# Minibinder design against an Imm8 family immunity protein

The target was an Imm8 family immunity protein from the Sinorhizobium/Ensifer group.

Target sequence: MKASYHGYRILDHDKQGAGWQPDDPEDFEFSIDFYAGSGCGADAFAAEVCSPRRFLKKHATSLCSPQGVLIMPSFDLVALNNFLRELCEGTEAQTWDALALKLNATGRWEFAHRT

Starting binder sequence: GLRFVVELLGSDSDDDDDDVEEALDKVLEFLRWLSKVIEEMREKGRKFEFTIVFIFPDGTFVKAKIKDDDDKEITVKDKDGKEYQFKVRVEDED

Structure prediction before any mutation:
């Protein structure tokens, strides 16, 4: 089975307005859920999106696990959406759980901790 | 210091894809900064595995898989969907 892509949503309340963009397109960060499923409905996968400069500022003295981090050298929500679609629609597995675990490498699957 | 030795894997991408080379260069510069943190983690005996994805405005994607060994695997997918795989080895500058 293949994953179907059901869009993404910016979680930061101050960044959800239509046409929002950062003051500096090379210094930003925001959180998303992206949604993928195999039929009716979709599961959420959490990821952080940031520019390289912002990432390095946060981790200048220590590195936390970067799993679920998407780096964008320049702010571009069209490029983000295109990547997420290709990631999801290019992922195959025999069962949904196996497929979601593959996506979990890029976005933290909301149910990953149950198994 | 550290330098990166880059090897393209597989038959060939004999074209001069400047966009792929530019994306790879930007990712390697970012990874040079991370190498300082990674070396500290290795000296403390910490095991690590990171997968970092870079998303470029021209549609190019770069996935860098970084482990606690010396070799790094980098996959670049260009805007037309063609994939390139590189192995990156770290060497001392002496």
């Amino acid at each position: 089975m293949k994953a179907s892509y059901h869009g993404y949503r910016i979680l930061d309340h101050d960044k959800q307005g239509a046409g929002w963009q950062p003051d500096d397109p090379e210094d930003f960060e925001f959180s998303i859920d992206f949604y993928a499923g195999s039929g009716c409905g979709a599961d959420a996968f959490a990821a952080e999106v940031c520019s390289p400069r912002r990432f390095l500022k946060k981790h200048a003295t220590s590195l936390c696990s970067p799993q679920g981090v998407l780096i964008m050298p320049s702010f571009d929500l069209v490029a983000l959406n295109n990547f997420l679609r290709e990631l999801c629609e290019g992922t195959e597995a025999q069962t949904w759980d196996a497929l979601a675990l593959k996506l979990n490498a890029t976005g933290r699957w909301e149910f990953a901790h149950r198994t | 210091g550290l330098r990166f030795v880059v090897e393209l894997l597989g038959s060939d991408s004999d074209d001069d894809d400047d966009d792929v080379e530019e994306a790879l260069d930007k990712v390697l510069e970012f990874l040079r900064w991370l190498s300082k943190v990674i070396e500290e983690m290795r000296e403390k005996g910490r095991k690590f595995e990171f997968t970092i994805v870079f998303i470029f405005p021209d549609g190019t994607f770069v996935k860098a898989k970084i482990k606690d060994d010396d070799d790094k695997e980098i996959t670049v997918k260009d805007k037309d969907g063609k994939e390139y795989q590189f192995k990156v080895r770290v060497e001392d500058e002496d």

None of these binders was made or assayed, so all structures and binding effects are computed predictions.

## The binder's second strand and neighbouring positions

The first mutant carried Ile55→Met in the binder's second strand. Ile55 had packed against target Leu70, Met72, Ala79, Leu80 and Phe83, with its backbone hydrogen-bonded to that of target Ile71. Predicted affinity was lower than for the starting design. Methionine kept the backbone bond but lost Ala79 and Leu80, and the binder shifted, suggesting that a flexible chain filled this hydrophobic patch less well than a branched one.

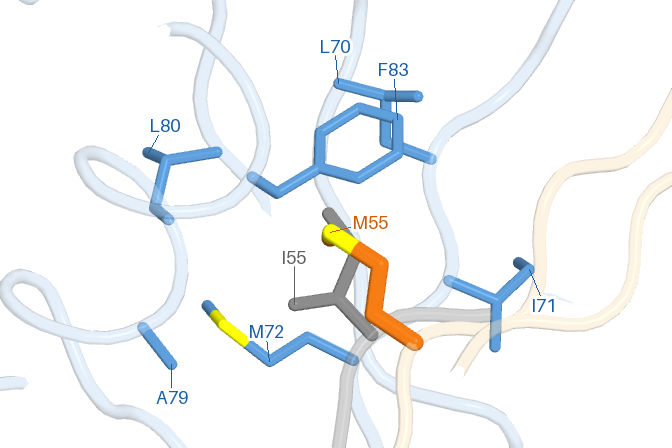
Binder Ile55→Met, with the old side chain in gray, the new one in orange and target residues, including Leu70, Met72 and Phe83, in blue. Throughout, dashed lines are the polar contacts of just the one model drawn; only those that persist from model to model count as bonds in the text.

Ile55→Phe put an aromatic ring into the same patch. Predicted affinity fell. The new residue touched target Ile71, Met72, Ala79 and Leu80 but not Leu70 or Phe83, and the binder moved again. Shape seemed to matter here as well as hydrophobicity.

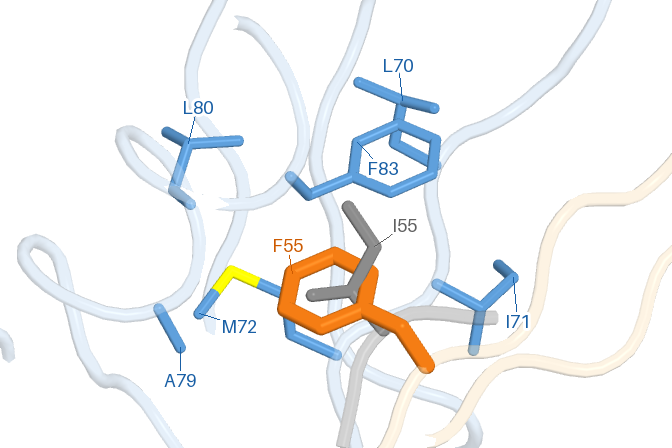
Binder Ile55→Phe with target Leu70, Met72, Ala79, Leu80 and Phe83.

Ile55→Gln was paired with Phe30→Leu in the first helix, where Phe30 had rested on target Pro52, Phe55 and Leu56. Predicted affinity fell sharply, and no reliable bound structure emerged. Burying a polar amide and shrinking the helix contact could each have been costly.

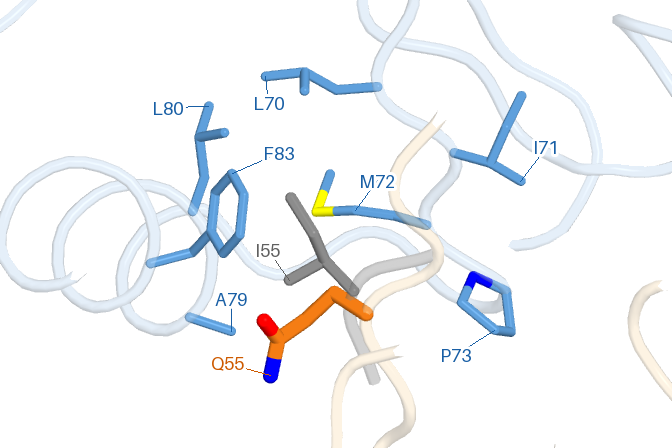
Binder Ile55→Gln with target Leu70, Met72, Leu80 and Phe83.

The next mutant combined Val53→Ala in the second strand with Phe61→Arg in the third. Both old residues had touched target Phe83, and Val53 had also reached target Leu70. Predicted affinity was far lower, and the binder could not be placed with confidence. Loss of hydrophobic cover around Phe83 was a plausible cause, though the substitutions were not separated.

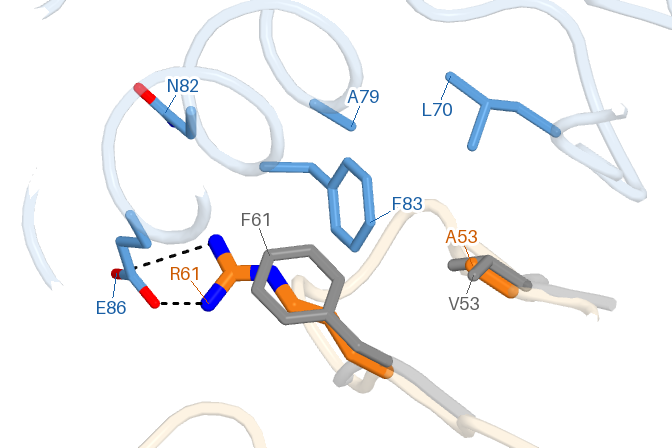
Binder Val53→Ala and Phe61→Arg with target Leu70, Phe83 and Glu86.

Leu34→Tyr in the first helix came with Phe54→Glu in the second strand. Leu34 had only grazed target Phe55 and Leu63, while Phe54 had lain against target Ile71. The pair lowered predicted affinity. In a shifted complex, Tyr34 found no lasting contact and Glu54 sat on target Ile71 and Pro73, probably poor surroundings for a charge.

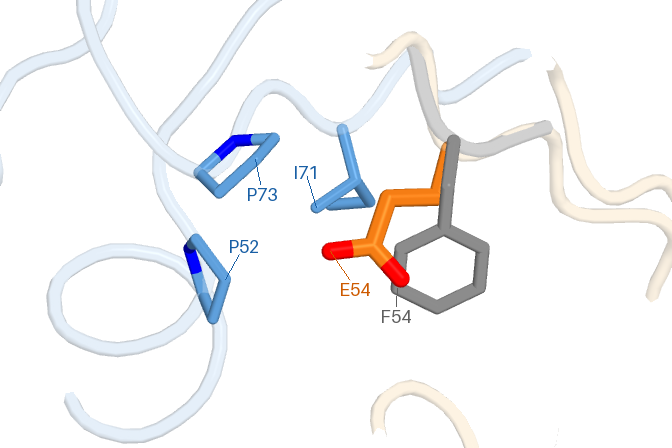
Binder Phe54→Glu with target Pro52, Ile71 and Pro73.

Phe50→Trp enlarged a second-strand residue that had touched target Leu63 and Pro66. Predicted affinity was essentially unchanged, and the substitution was not kept. Tryptophan retained Pro66 and exchanged Leu63 for packing and a hydrogen bond with target Ser65, apparently an even trade.

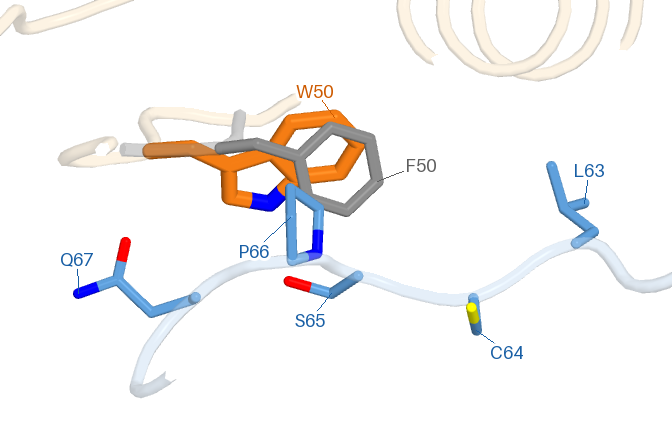
Binder Phe50→Trp with target Leu63, Ser65 and Pro66.

Leu34→Ile, at the helix position that skimmed the target, was combined with Phe56→Arg, which removed a second-strand ring from target Pro73. A large fall in predicted affinity followed, with no dependable model of the complex. Losing the ring against proline may have been responsible, but a contribution from Ile34 could not be excluded.

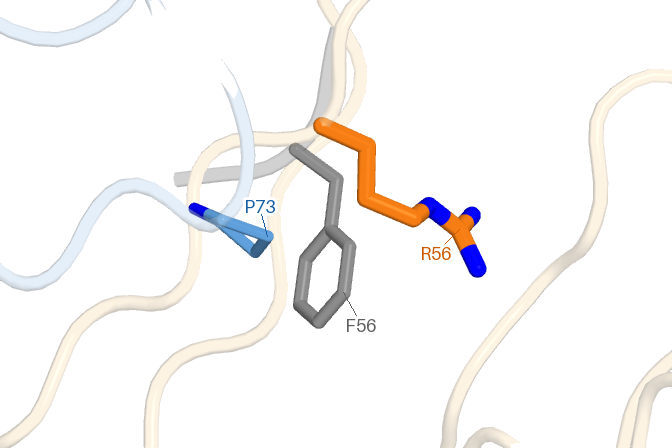
Binder Phe56→Arg with target Pro73.

## Around target Phe83 and Pro73

Phe61→Tyr, still on the starting design, added a hydroxyl to the ring that lay on target Phe83. Predicted affinity rose, and this mutant became the current lead. Tyr61 kept the Phe83 contact while the binder shifted, letting its Trp33 pack on target Pro52 and Ile71 and hydrogen-bond to the Pro52 backbone. Binder Phe30, Val37 and Ile55 let go of target Phe55, Leu63 and Leu70, respectively. The hydroxyl had no evident partner, so the benefit may have come from the repositioning.

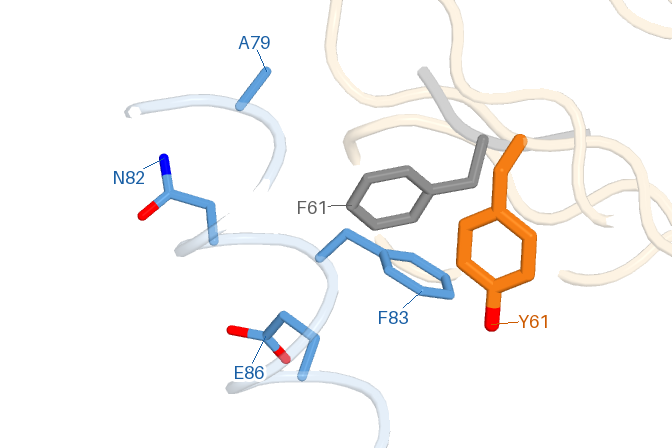
Binder Phe61→Tyr with target Ala79, Asn82, Phe83 and Glu86.

On the Tyr61 design, Glu49→Met and Pro57→Met altered the second strand and the loop after it. Glu49 had brushed target Cys64 and Ser65, and Pro57 had made no stable contact. Predicted affinity was lower. Met49 just reached target Pro66, and Met57 lay against target Ser74 and Asp76. Those polar partners perhaps offered too little to offset the loss of a rigid proline or a surface charge.

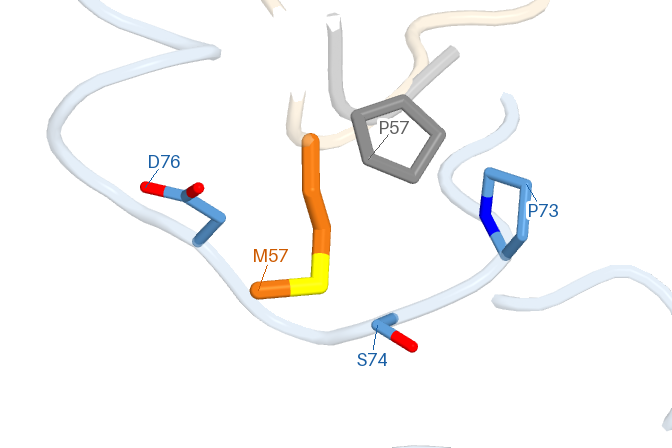
Binder Pro57→Met with target Pro73, Ser74 and Asp76.

Phe54→Leu and Tyr61→Arg replaced two rings. In the current lead, Phe54 had covered target Pro52, Ile71 and Pro73, and Tyr61 had met target Phe83. Predicted affinity fell steeply, leaving the binding mode uncertain. Both mutants containing Arg61 ended this way, consistent with a preference for a ring beside Phe83, although each carried another substitution.

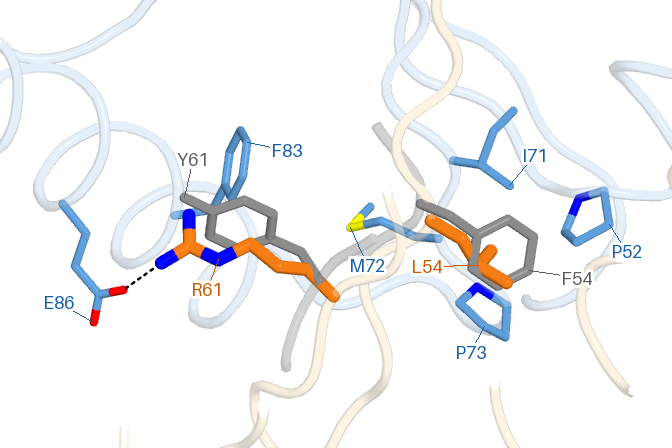
Binder Phe54→Leu and Tyr61→Arg with target Pro52, Ile71, Pro73 and Phe83.

Phe54→Glu was then paired with Met41→Leu, at a first-helix position touching target Ala60. This mutant had lower predicted affinity. Leu41 kept Ala60, but Glu54 lost target Pro52, and binder Trp33 lost its hydrogen bond to that proline. As before, a carboxylate seemed ill suited to this nonpolar surface, though it was never tried alone.

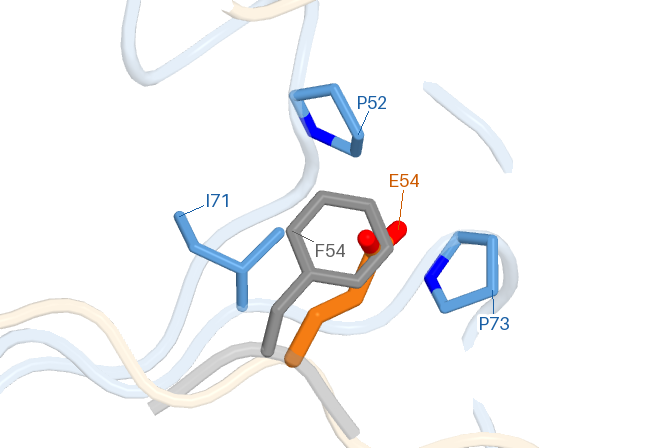
Binder Phe54→Glu with target Pro52, Ile71 and Pro73.

## Along target residues 65 to 69

Phe48→Tyr changed a binder loop residue that had no consistent contact with the target. Predicted affinity was much lower. Tyr48 only grazed target Ser65, while binder Trp33 came away from target Pro52 and Phe55. The local contacts did not explain so large an effect.

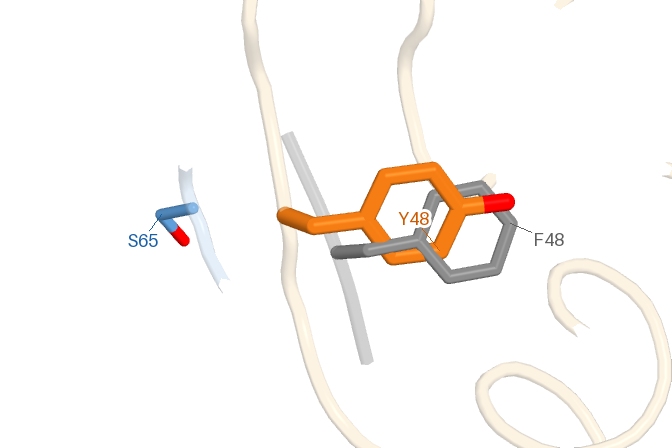
Binder Phe48→Tyr near target Ser65, with the old binder overlaid on the new pose.

Thr51→Asn altered a second-strand residue that had lightly touched target Gly68, Val69 and Ala105. Predicted affinity fell. Asn51 formed hydrogen bonds with target Gln67 and Gly68, but the binder shifted and its Trp33 lost target Pro52 and Ile71. The new loop contacts apparently did not repay that loss.

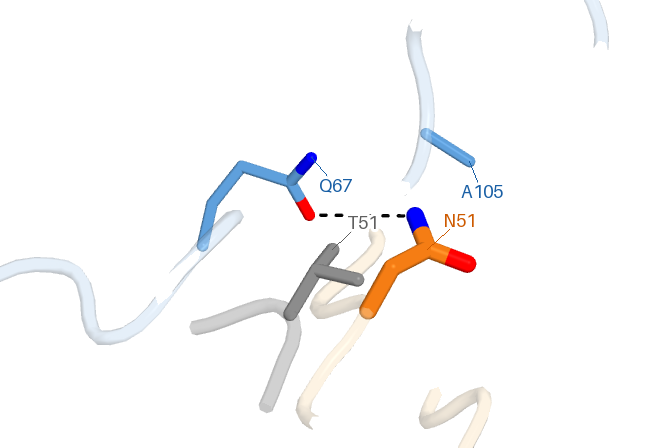
Binder Thr51→Asn with target Gln67 and Ala105.

The same Thr51→Asn was next combined with Ile52→Val, where isoleucine had made only marginal contact with target Val69 and Ile71. Predicted affinity was higher, and both substitutions joined Tyr61 in the current lead. Asn51 now paired backbone to backbone with target Val69 and hydrogen-bonded to the backbone of target Ala105, while binder Val52 and Phe50 packed on Val69. The smaller valine probably let the two strands fit together more closely. It made the difference when Asn51 was present, but its effect alone remained unknown.

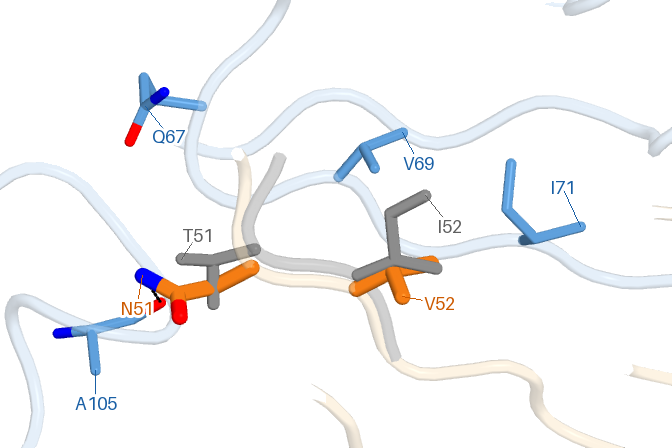
Binder Thr51→Asn and Ile52→Val with target Gln67, Val69, Ile71 and Ala105.

## The target helices flanking the strand

Glu22→Ser in the first helix accompanied Lys63→Trp in the third strand. Glu22 had lacked any steady target contact, and Lys63 had skimmed target Leu87 and Thr106. Predicted affinity fell below that of the current lead. Ser22 found no partner, and Trp63 packed on target Phe83. Binder Phe30 took over target Pro52 and Phe55 from Trp33, whose hydrogen bond was lost, an exchange that may have outweighed the added ring.

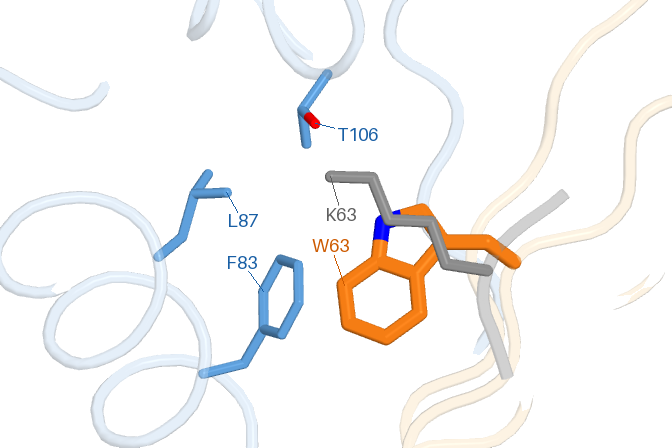
Binder Lys63→Trp with target Phe83, Leu87 and Thr106.

Trp33→Asp removed the first-helix indole that had spanned target Pro52, Phe55, Leu56 and Ile71 and donated a hydrogen bond to the Pro52 backbone. The fall in predicted affinity was large. Aspartate touched only Pro52, and the backbone bond between binder Asn51 and target Val69 disappeared. A short, charged side chain presumably could replace neither the broad nonpolar face nor the donor.

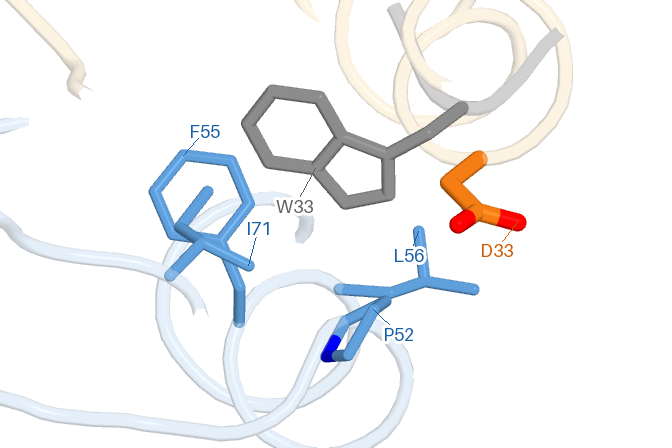
Binder Trp33→Asp with target Pro52, Phe55, Leu56 and Ile71.

Phe50→Leu was paired with Glu83→Ile in the binder's fifth strand. Phe50 had by now settled against target Phe55 and Val69, whereas Glu83 had no regular target partner. Predicted affinity stayed about level, and neither substitution was kept. Leu50 preserved both contacts and added target Leu63, while Ile83 remained unengaged, suggesting that position 50 did not require a ring.

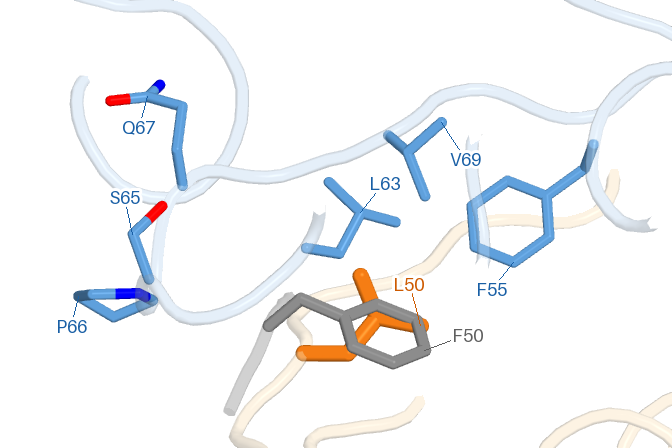
Binder Phe50→Leu with target Phe55, Leu63 and Val69.

## The whole interface

The best design carried Thr51→Asn, Ile52→Val and Phe61→Tyr. Its predicted affinity was far higher than that of the starting design, and its interface was modelled with confidence.

Final binder sequence: GLRFVVELLGSDSDDDDDDVEEALDKVLEFLRWLSKVIEEMREKGRKFEFNVVFIFPDGTYVKAKIKDDDDKEITVKDKDGKEYQFKVRVEDED

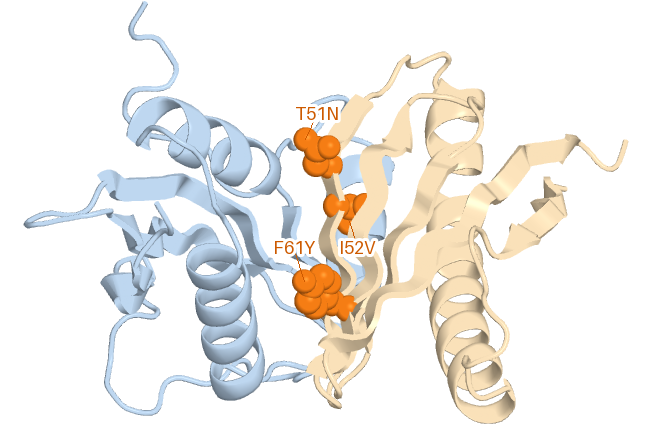
The final complex, with the target in pale blue, the binder in pale orange and the side chains that differ from the start as orange spheres.

The predictions favored a binder strand whose backbone paired with target Val69 and Ile71 through positions 51, 53 and 55, with hydrophobic side chains on both sides. Around target Phe83, the preferred set was Val53, a branched Ile55 and an aromatic Tyr61. Around target Pro52, Phe55 and Pro73, it was Trp33, supplying both a large ring and a hydrogen bond, together with Phe54 and Phe56. Support for Val53, Phe54 and Phe56 came only from paired substitutions. Position 50 accepted several bulky hydrophobic residues, and Asn51 was favored only alongside Val52.

The predictions disfavored charged or strongly polar side chains at binder positions 33, 54, 55, 56 and 61, most clearly at 33, as well as methionine or phenylalanine at 55 and tyrosine at 48. Extra contacts at the rim did not raise predicted affinity when binder Trp33 lost its hold on target Pro52.